An antibody Fv against the energy transducer TonB of Runella zeae

Target (residues unprefixed): MNSSFSKLFFLGLFVAYFGTIMRCLSQTEMVFLRVETPPQFVGGQDSLTVYLKNNLRYPTQAYQAKITGKVMVRFVVGSNGEISKSEIISGIGYGCDEEALRVVTLFPKWVPGRQSGKNVAVQQILPIEFALD

Starting Fv (heavy chain H:, light chain L:, each numbered sequentially): VH: QVQLQQSRAELARPGASVKMSCKASGYNFTYVNMQWVKQRPGQALEWIGYISPYFDSTKNNQKFKDKATLTADKSSSTAYMQLSSLTSDDSAVYYCARYYKEYEYWGQGTTLTVSS VL: DIVLTQSPAILSVTPGDSVSLSCRASQSISSFLHWYQQRSHESPRLLITYASSRASGIPSRFSGNGSGTDFTLNINSVETEDFGMYFCQQEKSLPYTFGGGTKLEIK

Here is the predicted structure of the unmutated complex.
């Protein structure tokens, strides 16, 4: 069963092949949506979980109002591992969205994604959870 | 209880180097980023950079890239900042700071005086 | 680098007065602005995060507002303990930067 997302993704894949060539001729680095080897936080998922637990600030308004949930952040892991182009896809407000973006800005370099033996820029979507003990 | 204890005041001559420390207690030093900030007398704060001790990684203000070197010793829970090629412009109070849970904690500051 | 311009440089007031401190960014920083208080001979103390969220333990007489480039810290009914320096800081992009400060002093 193909959803509207699946149709958009399929069309985007075909356009991405030809659009990637055109972008290389007129713009800088192309950003992949899917790759053979995805980018990874250094030390893997366990390290990412510990990093977020220790470096995520709970906004006081959100804490007092008992706001919890996941902020979905989209960003690019560059071919050099640097993080760029972060933005909120889905937020929970009360300052949590801003905090999620701040912590993404502070990430150490990630291990870049790879395609056909080369490091490439890859879009990531990361849920950043705000939870009360 | 979270505490950041900075090293005592330094007096140095132009051209020298100094290494000051920020010893942390009451939390897991390894996994928490630590910032360094400069304040000259009567002036604004300047962000120097931060260190992520677990990753041995830093993000530095370009203004300080050739002035300040940030390091950490995980076994002693101590962050260090080395200032090189000192001039009178480096005379300031230097703070370490970090966020933990819903509080931001600051060291008491280390005063550096650079004089001939 | 994002420049933060604070005004006025000095506010001379009597306890009980209400005041507003301004911080303007050289480009949009959304709500990525924080306010700090620094009393004489003390380390900075975080007052407001993300333009409007009071930090833990901060009295309700402190409030913040603004978005984009223009931000305000309000102190309703200044108390004697409030005299000192106030700095804004942006955390939108590296390097993080601070404003030049506003000195709140007793008239």
């Amino acid at each position: 069963m193909n959803s509207s997302f699946s149709k958009l993704f399929f069309l985007g894949l075909f356009v991405a092949y030809f659009g990637t060539i055109m972008r290389c001729l007129s713009q800088t680095e192309m950003v992949f949506l899917r790759v053979e080897t995805p980018p990874q936080f250094v030390g893997g998922q366990d390290s990412l979980t510990v990093y977020l637990k220790n470096n995520l600030r709970y906004p006081t308004q959100a804490y007092q109002a008992k706001i919890t949930g996941k902020v979905m952040v989209r960003f690019v892991v560059g071919s050099n591992g640097e993080i760029s182009k972060s933005e909120i896809i889905s937020g929970i407000g009360y300052g949590c969205d801003e905090e999620a973006l701040r912590v993404v800005t502070l990430f150490p370099k990630w291990v870049p994604g790879r395609q056909s033996g080369k490091n490439v820029a890859v879009q990531q979507i990361l849920p950043i959870e705000f939870a009360l003990d | 209880q979270v505490q950041l204890q900075q090293s005592r005041a330094e007096l140095a001559r132009p051209g020298a180097s100094v290494k000051m420390s920020c010893k942390a207690s009451g939390y897991n030093f390894t996994y928490v980023n630590m910032q360094w900030v400069k304040q000259r007398p009567g002036q604004a704060l300047e962000w120097i950079g931060y260190i992520s001790p677990y990753f041995d990684s830093t993000k530095n203000n370009q203004k300080f890239k050739d002035k300040a070197t940030l390091t950490a010793d995980k076994s002693s829970s101590t962050a260090y900042m080395q200032l090189s090629s000192l001039t009178s412009d480096d005379s300031a109070v230097y703070y370490c700071a970090r966020y933990y849970k819903e509080y931001e904690y600051w060291g008491q500051g280390t005063t550096l005086t650079v004089s001939s | 680098d994002i420049v933060l311009t604070q005004s006025p440089a000095i506010l001379s007031v009597t306890p009980g007065d209400s005041v507003s401190l301004s911080c303007r960014a050289s480009q949009s920083i959304s709500s990525f602005l924080h306010w700090y208080q620094q009393r004489s001979h003390e380390s900075p103390r975080l007052l407001i995060t993300y333009a409007s969220s009071r930090a833990s333990g901060i009295p309700s007489r402190f409030s913040g507002n603004g978005s984009g480039t223009d931000f305000t810290l309000n102190i309703n009914s200044v108390e004697t303990e409030d005299f000192g320096m106030y700095f804004c800081q942006q955390e939108k992009s590296l390097p993080y930067t601070f404003g030049g400060g506003t000195k709140l002093e007793i008239k």

All structures are models, and the effects on binding drawn from them are predictions untested by experiment.

1. The first candidate is H:Y31G/L:S31T/L:R54K. H:Y31 rests against V50 and N54 and hydrogen-bonds through its backbone to N55, L:S31 grazes E98, and the L:R54 backbone bonds to T60. It underperforms the starting design in silico and has no reliable docked structure. Removing the tyrosine ring plausibly costs packing, though the mutations cannot be separated. The starting design remains the parent.

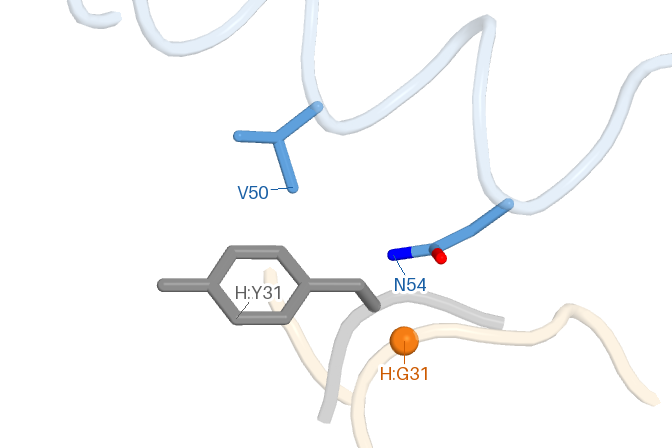
H:Y31G near V50 and N54, with the old side chain gray, the new residue orange and the target blue. The close-ups each come from a single predicted structure, whose polar contacts are dashed; the description keeps to bonds found in a majority of the models.

2. H:N33M/H:K59Y/L:F32R replaces an asparagine bonded to Y51 and N55, a lysine that pairs with E82 and contacts L106 and F107, and a phenylalanine lying on E98 and L101. Binding is predicted to diminish sharply, and the placement becomes uncertain. Methionine cannot reproduce the amide's hydrogen bonding, nor tyrosine the salt bridge, so either may contribute.

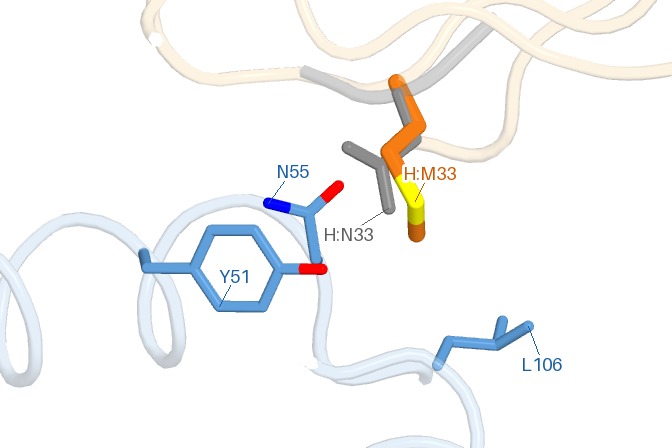
H:N33M with Y51, N55 and L106.

3. H:Y103F/L:S93N alters two CDR3 residues, neither in steady contact with the target. The candidate falls far below the parent in silico, with no dependable binding geometry. The contacts offer no explanation.

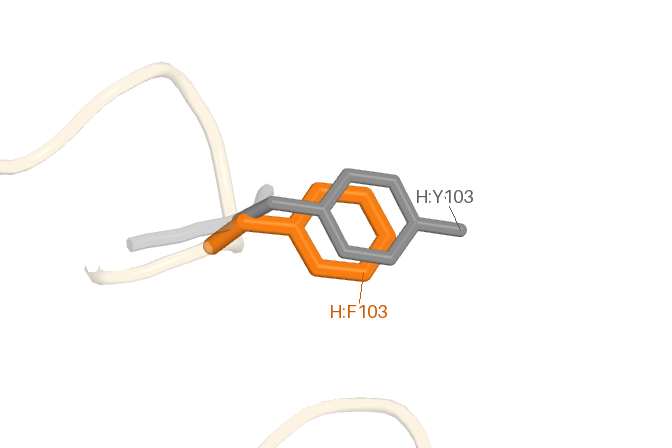
H:Y103F, with no target residue near enough to draw.

4. Next is H:V32S/H:K101G/L:F32S. H:V32 leans on N54, H:K101 brushes R57 and Y58, and L:F32 covers E98 and L101. This set is predicted to boost binding and becomes the parent. Both serines make only light contact, but H:G101 forms a backbone-to-backbone hydrogen bond with Y58. H:N28 and H:R98 engage N54 and L:Y50 reaches P59, while the H:E104–R57 salt bridge and L:R54–T60 bond drop out. Smaller side chains, and one less positive charge beside R57, may let the loops settle closer.

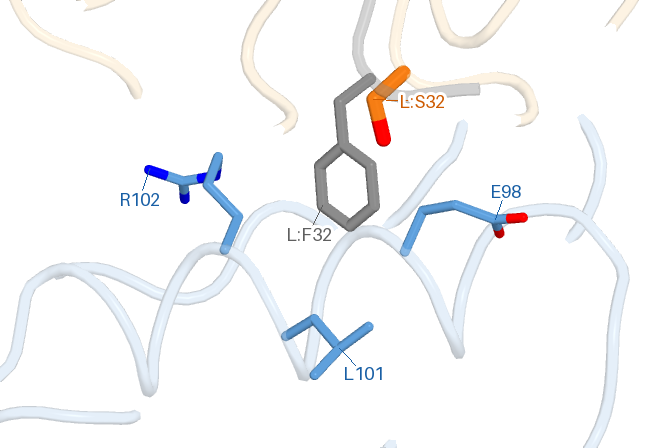
L:F32S with E98, L101 and R102.

5. H:Y31D/H:Y99Q/L:S53D changes the tyrosine now spanning S47, V50, Y51 and N54, another lying against R57, and a serine bonded to the Q61 backbone. Modeled binding diminishes greatly, and the complex is too uncertain to read. Trading two broad rings for smaller polar groups probably gives up useful surface contact.

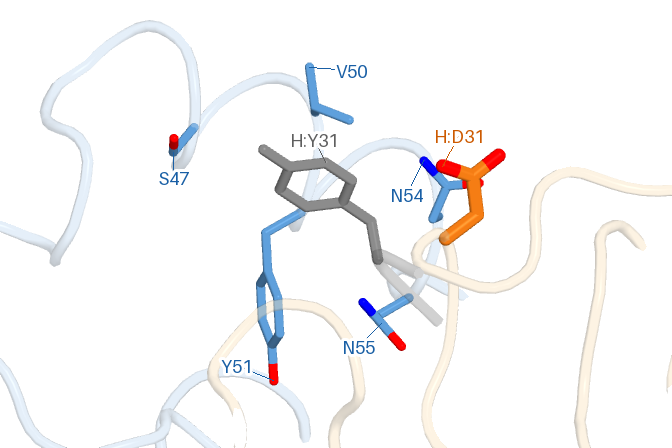
H:Y31D laid onto the parent's pose, with S47, V50, Y51, N54 and N55.

6. In L:S31T/L:S32H/L:S53Y, three serines grow. L:S31 sits against E98, L:S32 just reaches it, and L:S53 bonds to Q61. The candidate underperforms badly in silico and finds no trustworthy orientation. Crowding is a possible cause, but no single position can be blamed.

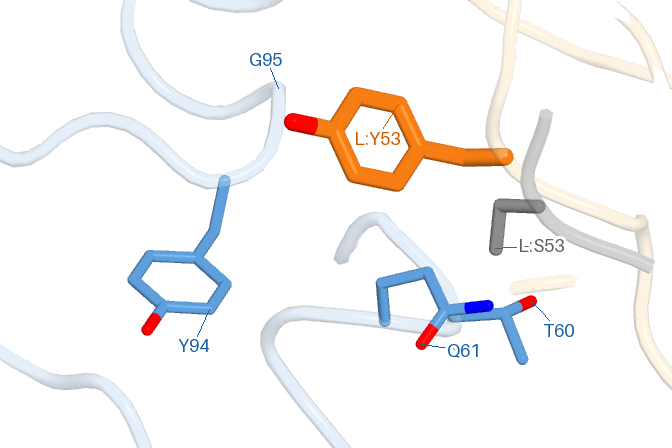
L:S53Y with T60, Q61, Y94 and G95.

7. H:N33S/H:Y99L/L:S32T affects the contacts of H:N33 with Y51 and N55, of H:Y99 with R57, and, marginally, of L:S32 with E98. The prediction is diminished binding. Leucine still meets R57 and threonine still skims E98, but H:S33 bonds only to N55, and H:Y50 loses its bond to the L106 backbone. Serine seems too short to bridge to Y51 as asparagine does.

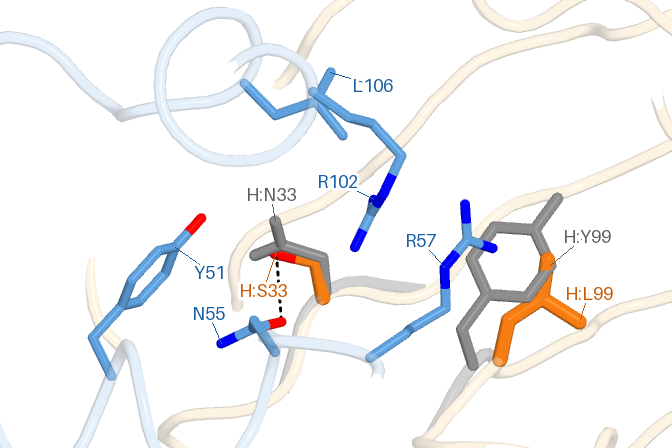
H:N33S and H:Y99L with Y51, N55, R57, R102 and L106.

8. With H:S57N/H:Y99V/H:G101D, the outgoing residues are a serine at the edge of P108, the tyrosine on R57 and the glycine bonded to Y58. In silico, the parent outperforms it by a wide margin. H:N57 makes firmer contact with P108 and H:V99 keeps R57, but H:D101 loses the Y58 bond and forms no salt bridge with R57. L:L94 also leaves L106. The loop may need glycine's flexibility to approach this stretch of target backbone.

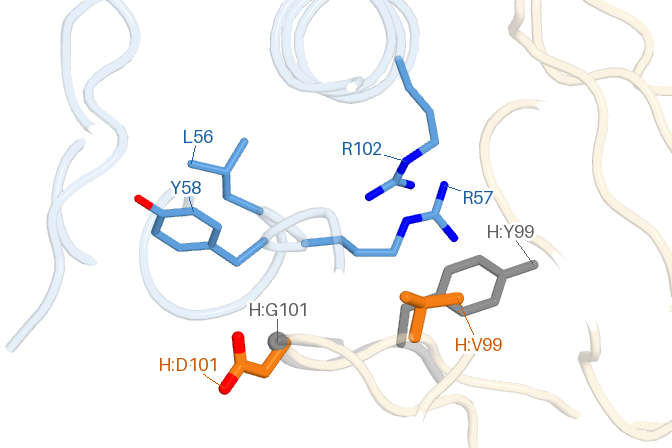
H:Y99V and H:G101D with L56, R57, Y58 and R102.

9. H:Y100T/H:E102Y/L:S52F mutates residues with only glancing contacts: H:Y100 with N54, H:E102 with Y58, T60 and Y63, and L:S52 with Q61. A steep drop in binding is predicted, and docking is unresolved. The two new rings might not fit, though such faint contacts explain little.

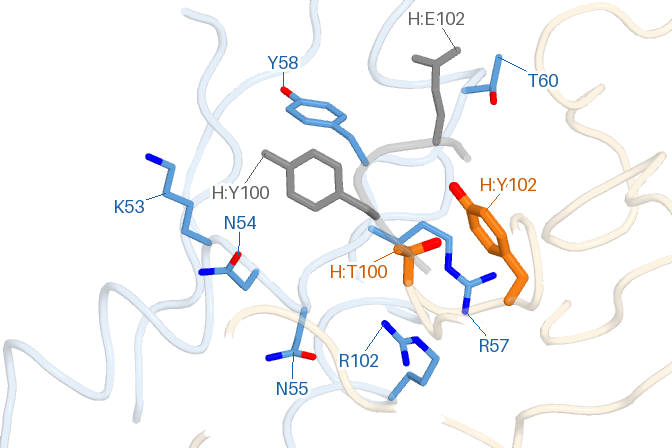
H:E102Y and H:Y100T laid onto the parent's pose, with N54, R57, Y58 and T60.

10. H:Y100G/L:K92R removes the ring that grazes N54 and lengthens a basic residue that grazes L101. The pair outperforms the parent in silico and is carried forward. L:R92 now lies against L101, H:G100 lightly meets N54, N55 and R57, and H:Y99 loosens from R57. Arginine's longer reach or a more pliable CDR-H3 could account for the gain.

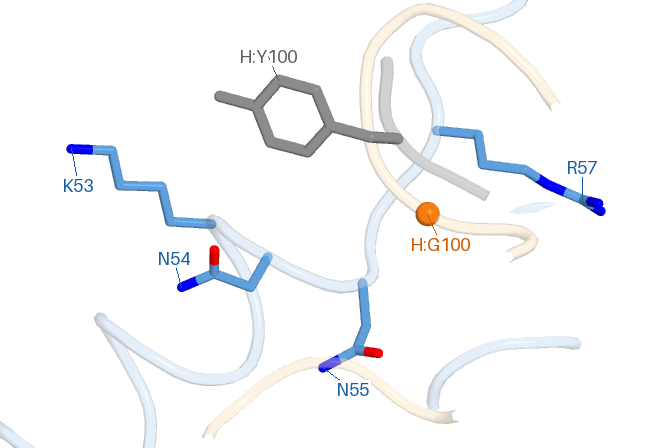
H:Y100G with K53, N54, N55 and R57.

11. The candidate H:S52A/H:Y99P/L:Y96F removes hydroxyls from H:S52, which skims Y51, and L:Y96, which rests on L106. It also replaces H:Y99, now only loosely near N55, R57 and R102. Predicted binding is boosted, giving a new parent. H:A52 has no steady contact, H:P99 brushes R57, and L:F96 stays on L106. Contacts hardly explain the gain. Phenylalanine suits a leucine neighbor, and proline may restrain the adjacent glycines.

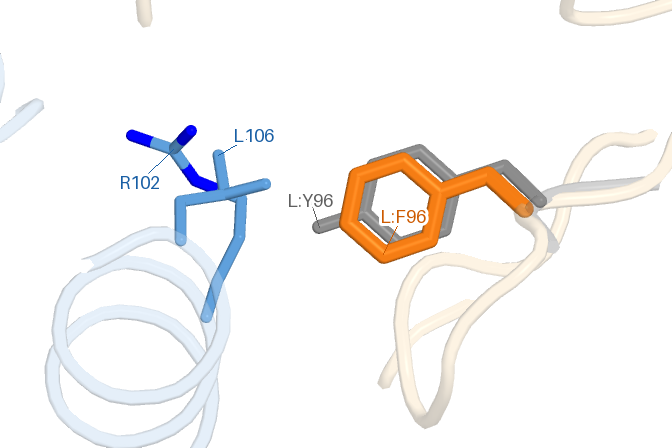
L:Y96F with R102 and L106.

12. H:F55Q/H:G100Q/L:S32N puts amides in place of a ring nestled among F41, V42, Y51 and P108, a glycine near R57 and a serine against E98. It underperforms heavily in silico. H:Q55 keeps V42 and P108 but loses F41 and Y51, and H:Q100 has no steady partner. New hydrogen bonds reach the backbones of K109 (from H:Q55), E98 (L:N32) and F107 (H:Y50), yet they apparently cannot make up for aromatic packing in a hydrophobic patch.

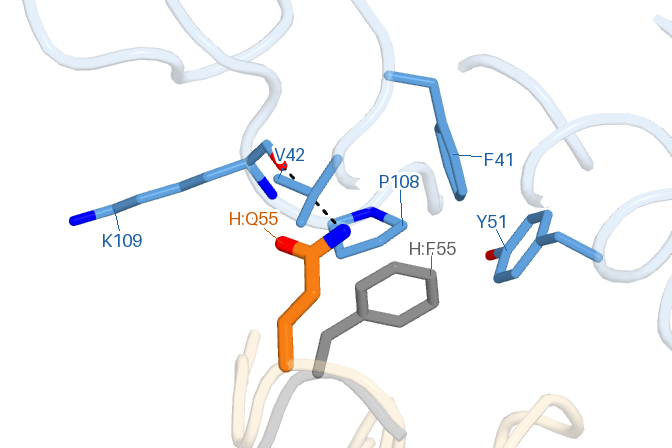
H:F55Q with F41, V42, Y51, P108 and K109.

13. H:Y54K/H:G100D/H:G101L swaps a tyrosine at the fringe of S47 and both glycines near R57, of which H:G101 also skims Y58. The mutations are expected to diminish binding. H:K54 makes no steady contact, H:D100 does not pair with R57, and H:L101 presses against that arginine. Meanwhile L:Y50 loses a hydrogen bond to R57 and L:S53 one to Q61. Added bulk in CDR-H3 may disturb the neighboring light-chain contacts.

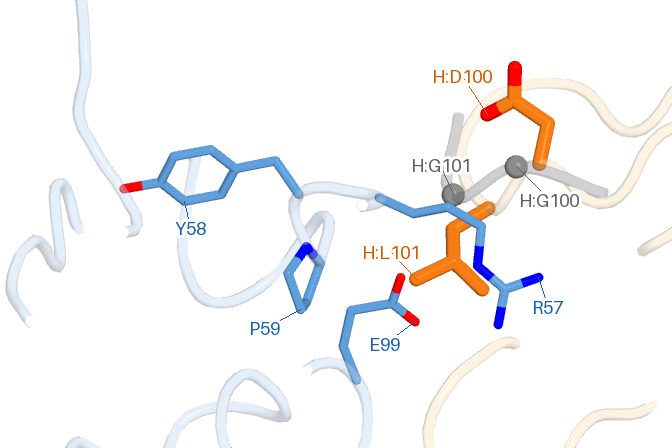
H:G101L and H:G100D with R57, Y58, P59 and E99.

14. H:N28D/H:T30A/H:Y54K changes an asparagine against N54, a threonine with no steady contact and, again, the tyrosine near S47. This combination outperforms the parent in silico and replaces it. H:D28 remains on N54, while H:A30 and H:K54 stay clear of the target. H:Y31 gains a hydrogen bond to S47 and L:S53 one to the Q61 backbone, so the benefit may be indirect. H:Y54K is evidently tolerated here, which points toward the glycine mutations in candidate 13.

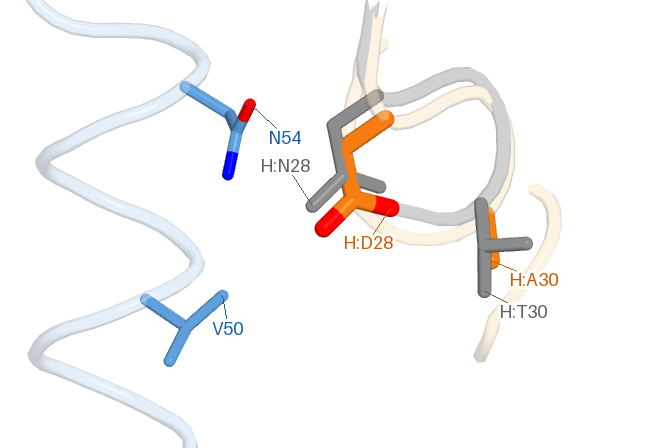
H:N28D and H:T30A with V50 and N54.

15. In H:Y31L/L:S32A/L:S53R, the old residues are the tyrosine bonded to S47 and spread over V50, Y51 and N54, the serine skimming E98, and the serine bonded to Q61. The predicted loss of binding is large. H:L31 retains only V50 and the backbone bond to N55, and L:A32 leaves the target. L:R53 extends to Y94 and G95 but gives up the Q61 bond, and the L:S30–E98, L:Y50–R57 and L:R92–L101 contacts vanish. Leucine likely covers too little of the helix, while arginine may shift the light chain.

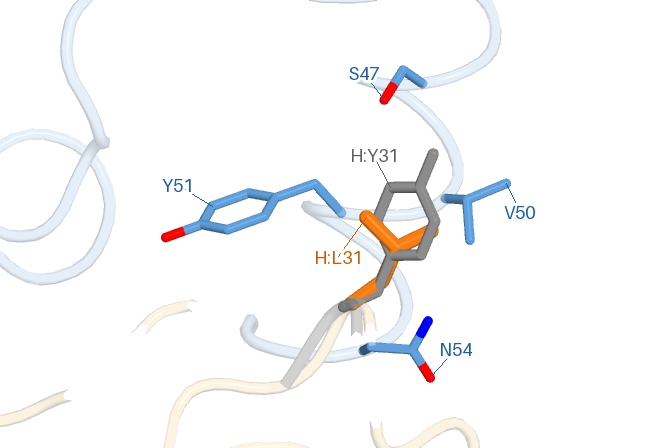
H:Y31L with S47, V50, Y51 and N54.

16. H:Y31H/L:S31G/L:L94R replaces the same tyrosine, along with a serine against E98 and a leucine against T105. The candidate underperforms in silico. H:H31 holds V50, N54 and N55 but misses S47 and Y51. The L:G31 backbone bonds to E98 and L:R94 bonds to T105, while H:K59 slips off L106. The smaller ring's shorter reach may outweigh the added polar contacts.

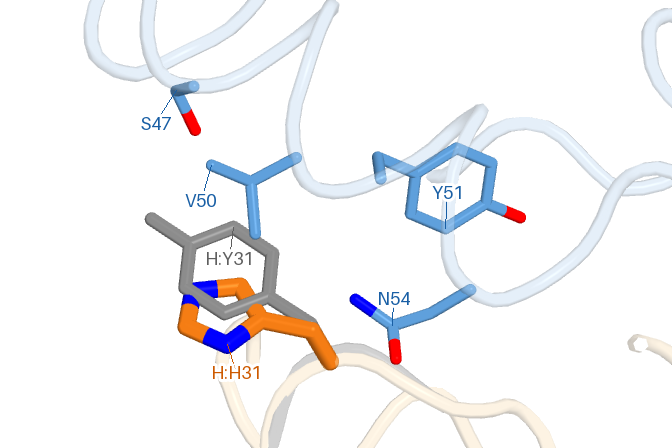
H:Y31H with S47, V50, Y51 and N54.

17. H:S57E/H:K59S/H:G100H mutates a serine on P108, the lysine that pairs with E82 and lies along L106, and a glycine close to N54, N55 and R57. Binding is predicted to diminish markedly, and no convincing complex emerges. Serine cannot keep the salt bridge, and the other two mutations may crowd the interface.

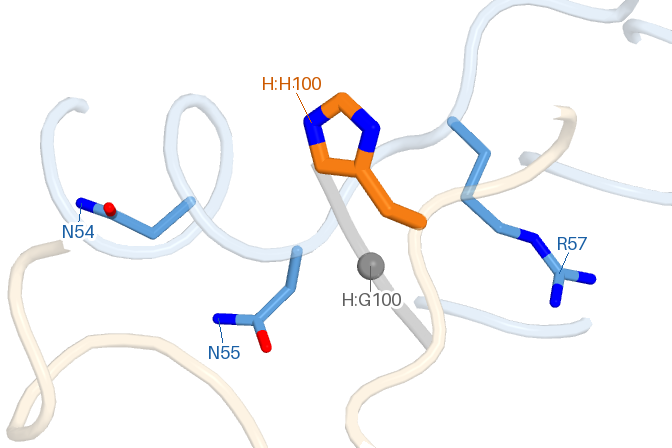
H:G100H laid onto the parent's pose, with N54, N55 and R57.

The best design is candidate 14, which far outperforms the start in silico and has a confidently modeled interface. It accumulates H:N28D/H:T30A/H:V32S/H:S52A/H:Y54K/H:Y99P/H:Y100G/H:K101G and L:F32S/L:K92R/L:Y96F.

Final sequence: VH: QVQLQQSRAELARPGASVKMSCKASGYDFAYSNMQWVKQRPGQALEWIGYIAPKFDSTKNNQKFKDKATLTADKSSSTAYMQLSSLTSDDSAVYYCARPGGEYEYWGQGTTLTVSS VL: DIVLTQSPAILSVTPGDSVSLSCRASQSISSSLHWYQQRSHESPRLLITYASSRASGIPSRFSGNGSGTDFTLNINSVETEDFGMYFCQQERSLPFTFGGGTKLEIK

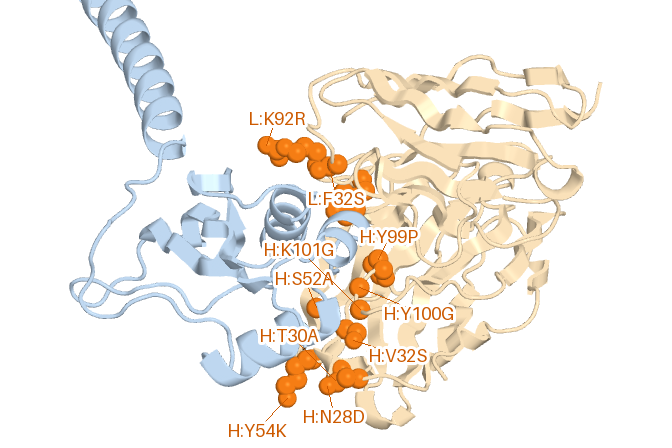
The final complex, with the target pale blue, the binder pale orange and side chains that differ from the start as orange spheres.

Because every candidate combines mutations, preferences at single positions are inferences. The predictions favor aromatic side chains on the target's nonpolar surfaces: H:F55 among F41, V42, Y51 and P108, H:Y50 and L:F96 on L106, and H:Y31 along the helix from S47 to N54. Tyrosine there offers both a broad ring and a hydroxyl for S47, and every candidate replacing it underperforms in silico.

They also favor well-placed polar partners. H:N33 bridges Y51 and N55, H:R98 bonds to the N54 backbone, and H:K59 pairs with E82. R57 takes salt bridges from H:E104 and L:E91, while L:Y50 bonds to both R57 and E99. L:R92 and L:L94 add packing on L101 and T105.

Elsewhere the models prefer small residues: glycines at H:100 and H:101 beside R57, following H:P99, and serines at L:30 to L:32 near E98 and at L:53 against Q61. The changes to avoid, on these predictions, are enlarging those glycines and serines, removing the H:K59 charge, and trading aromatic coverage for extra hydrogen bonds.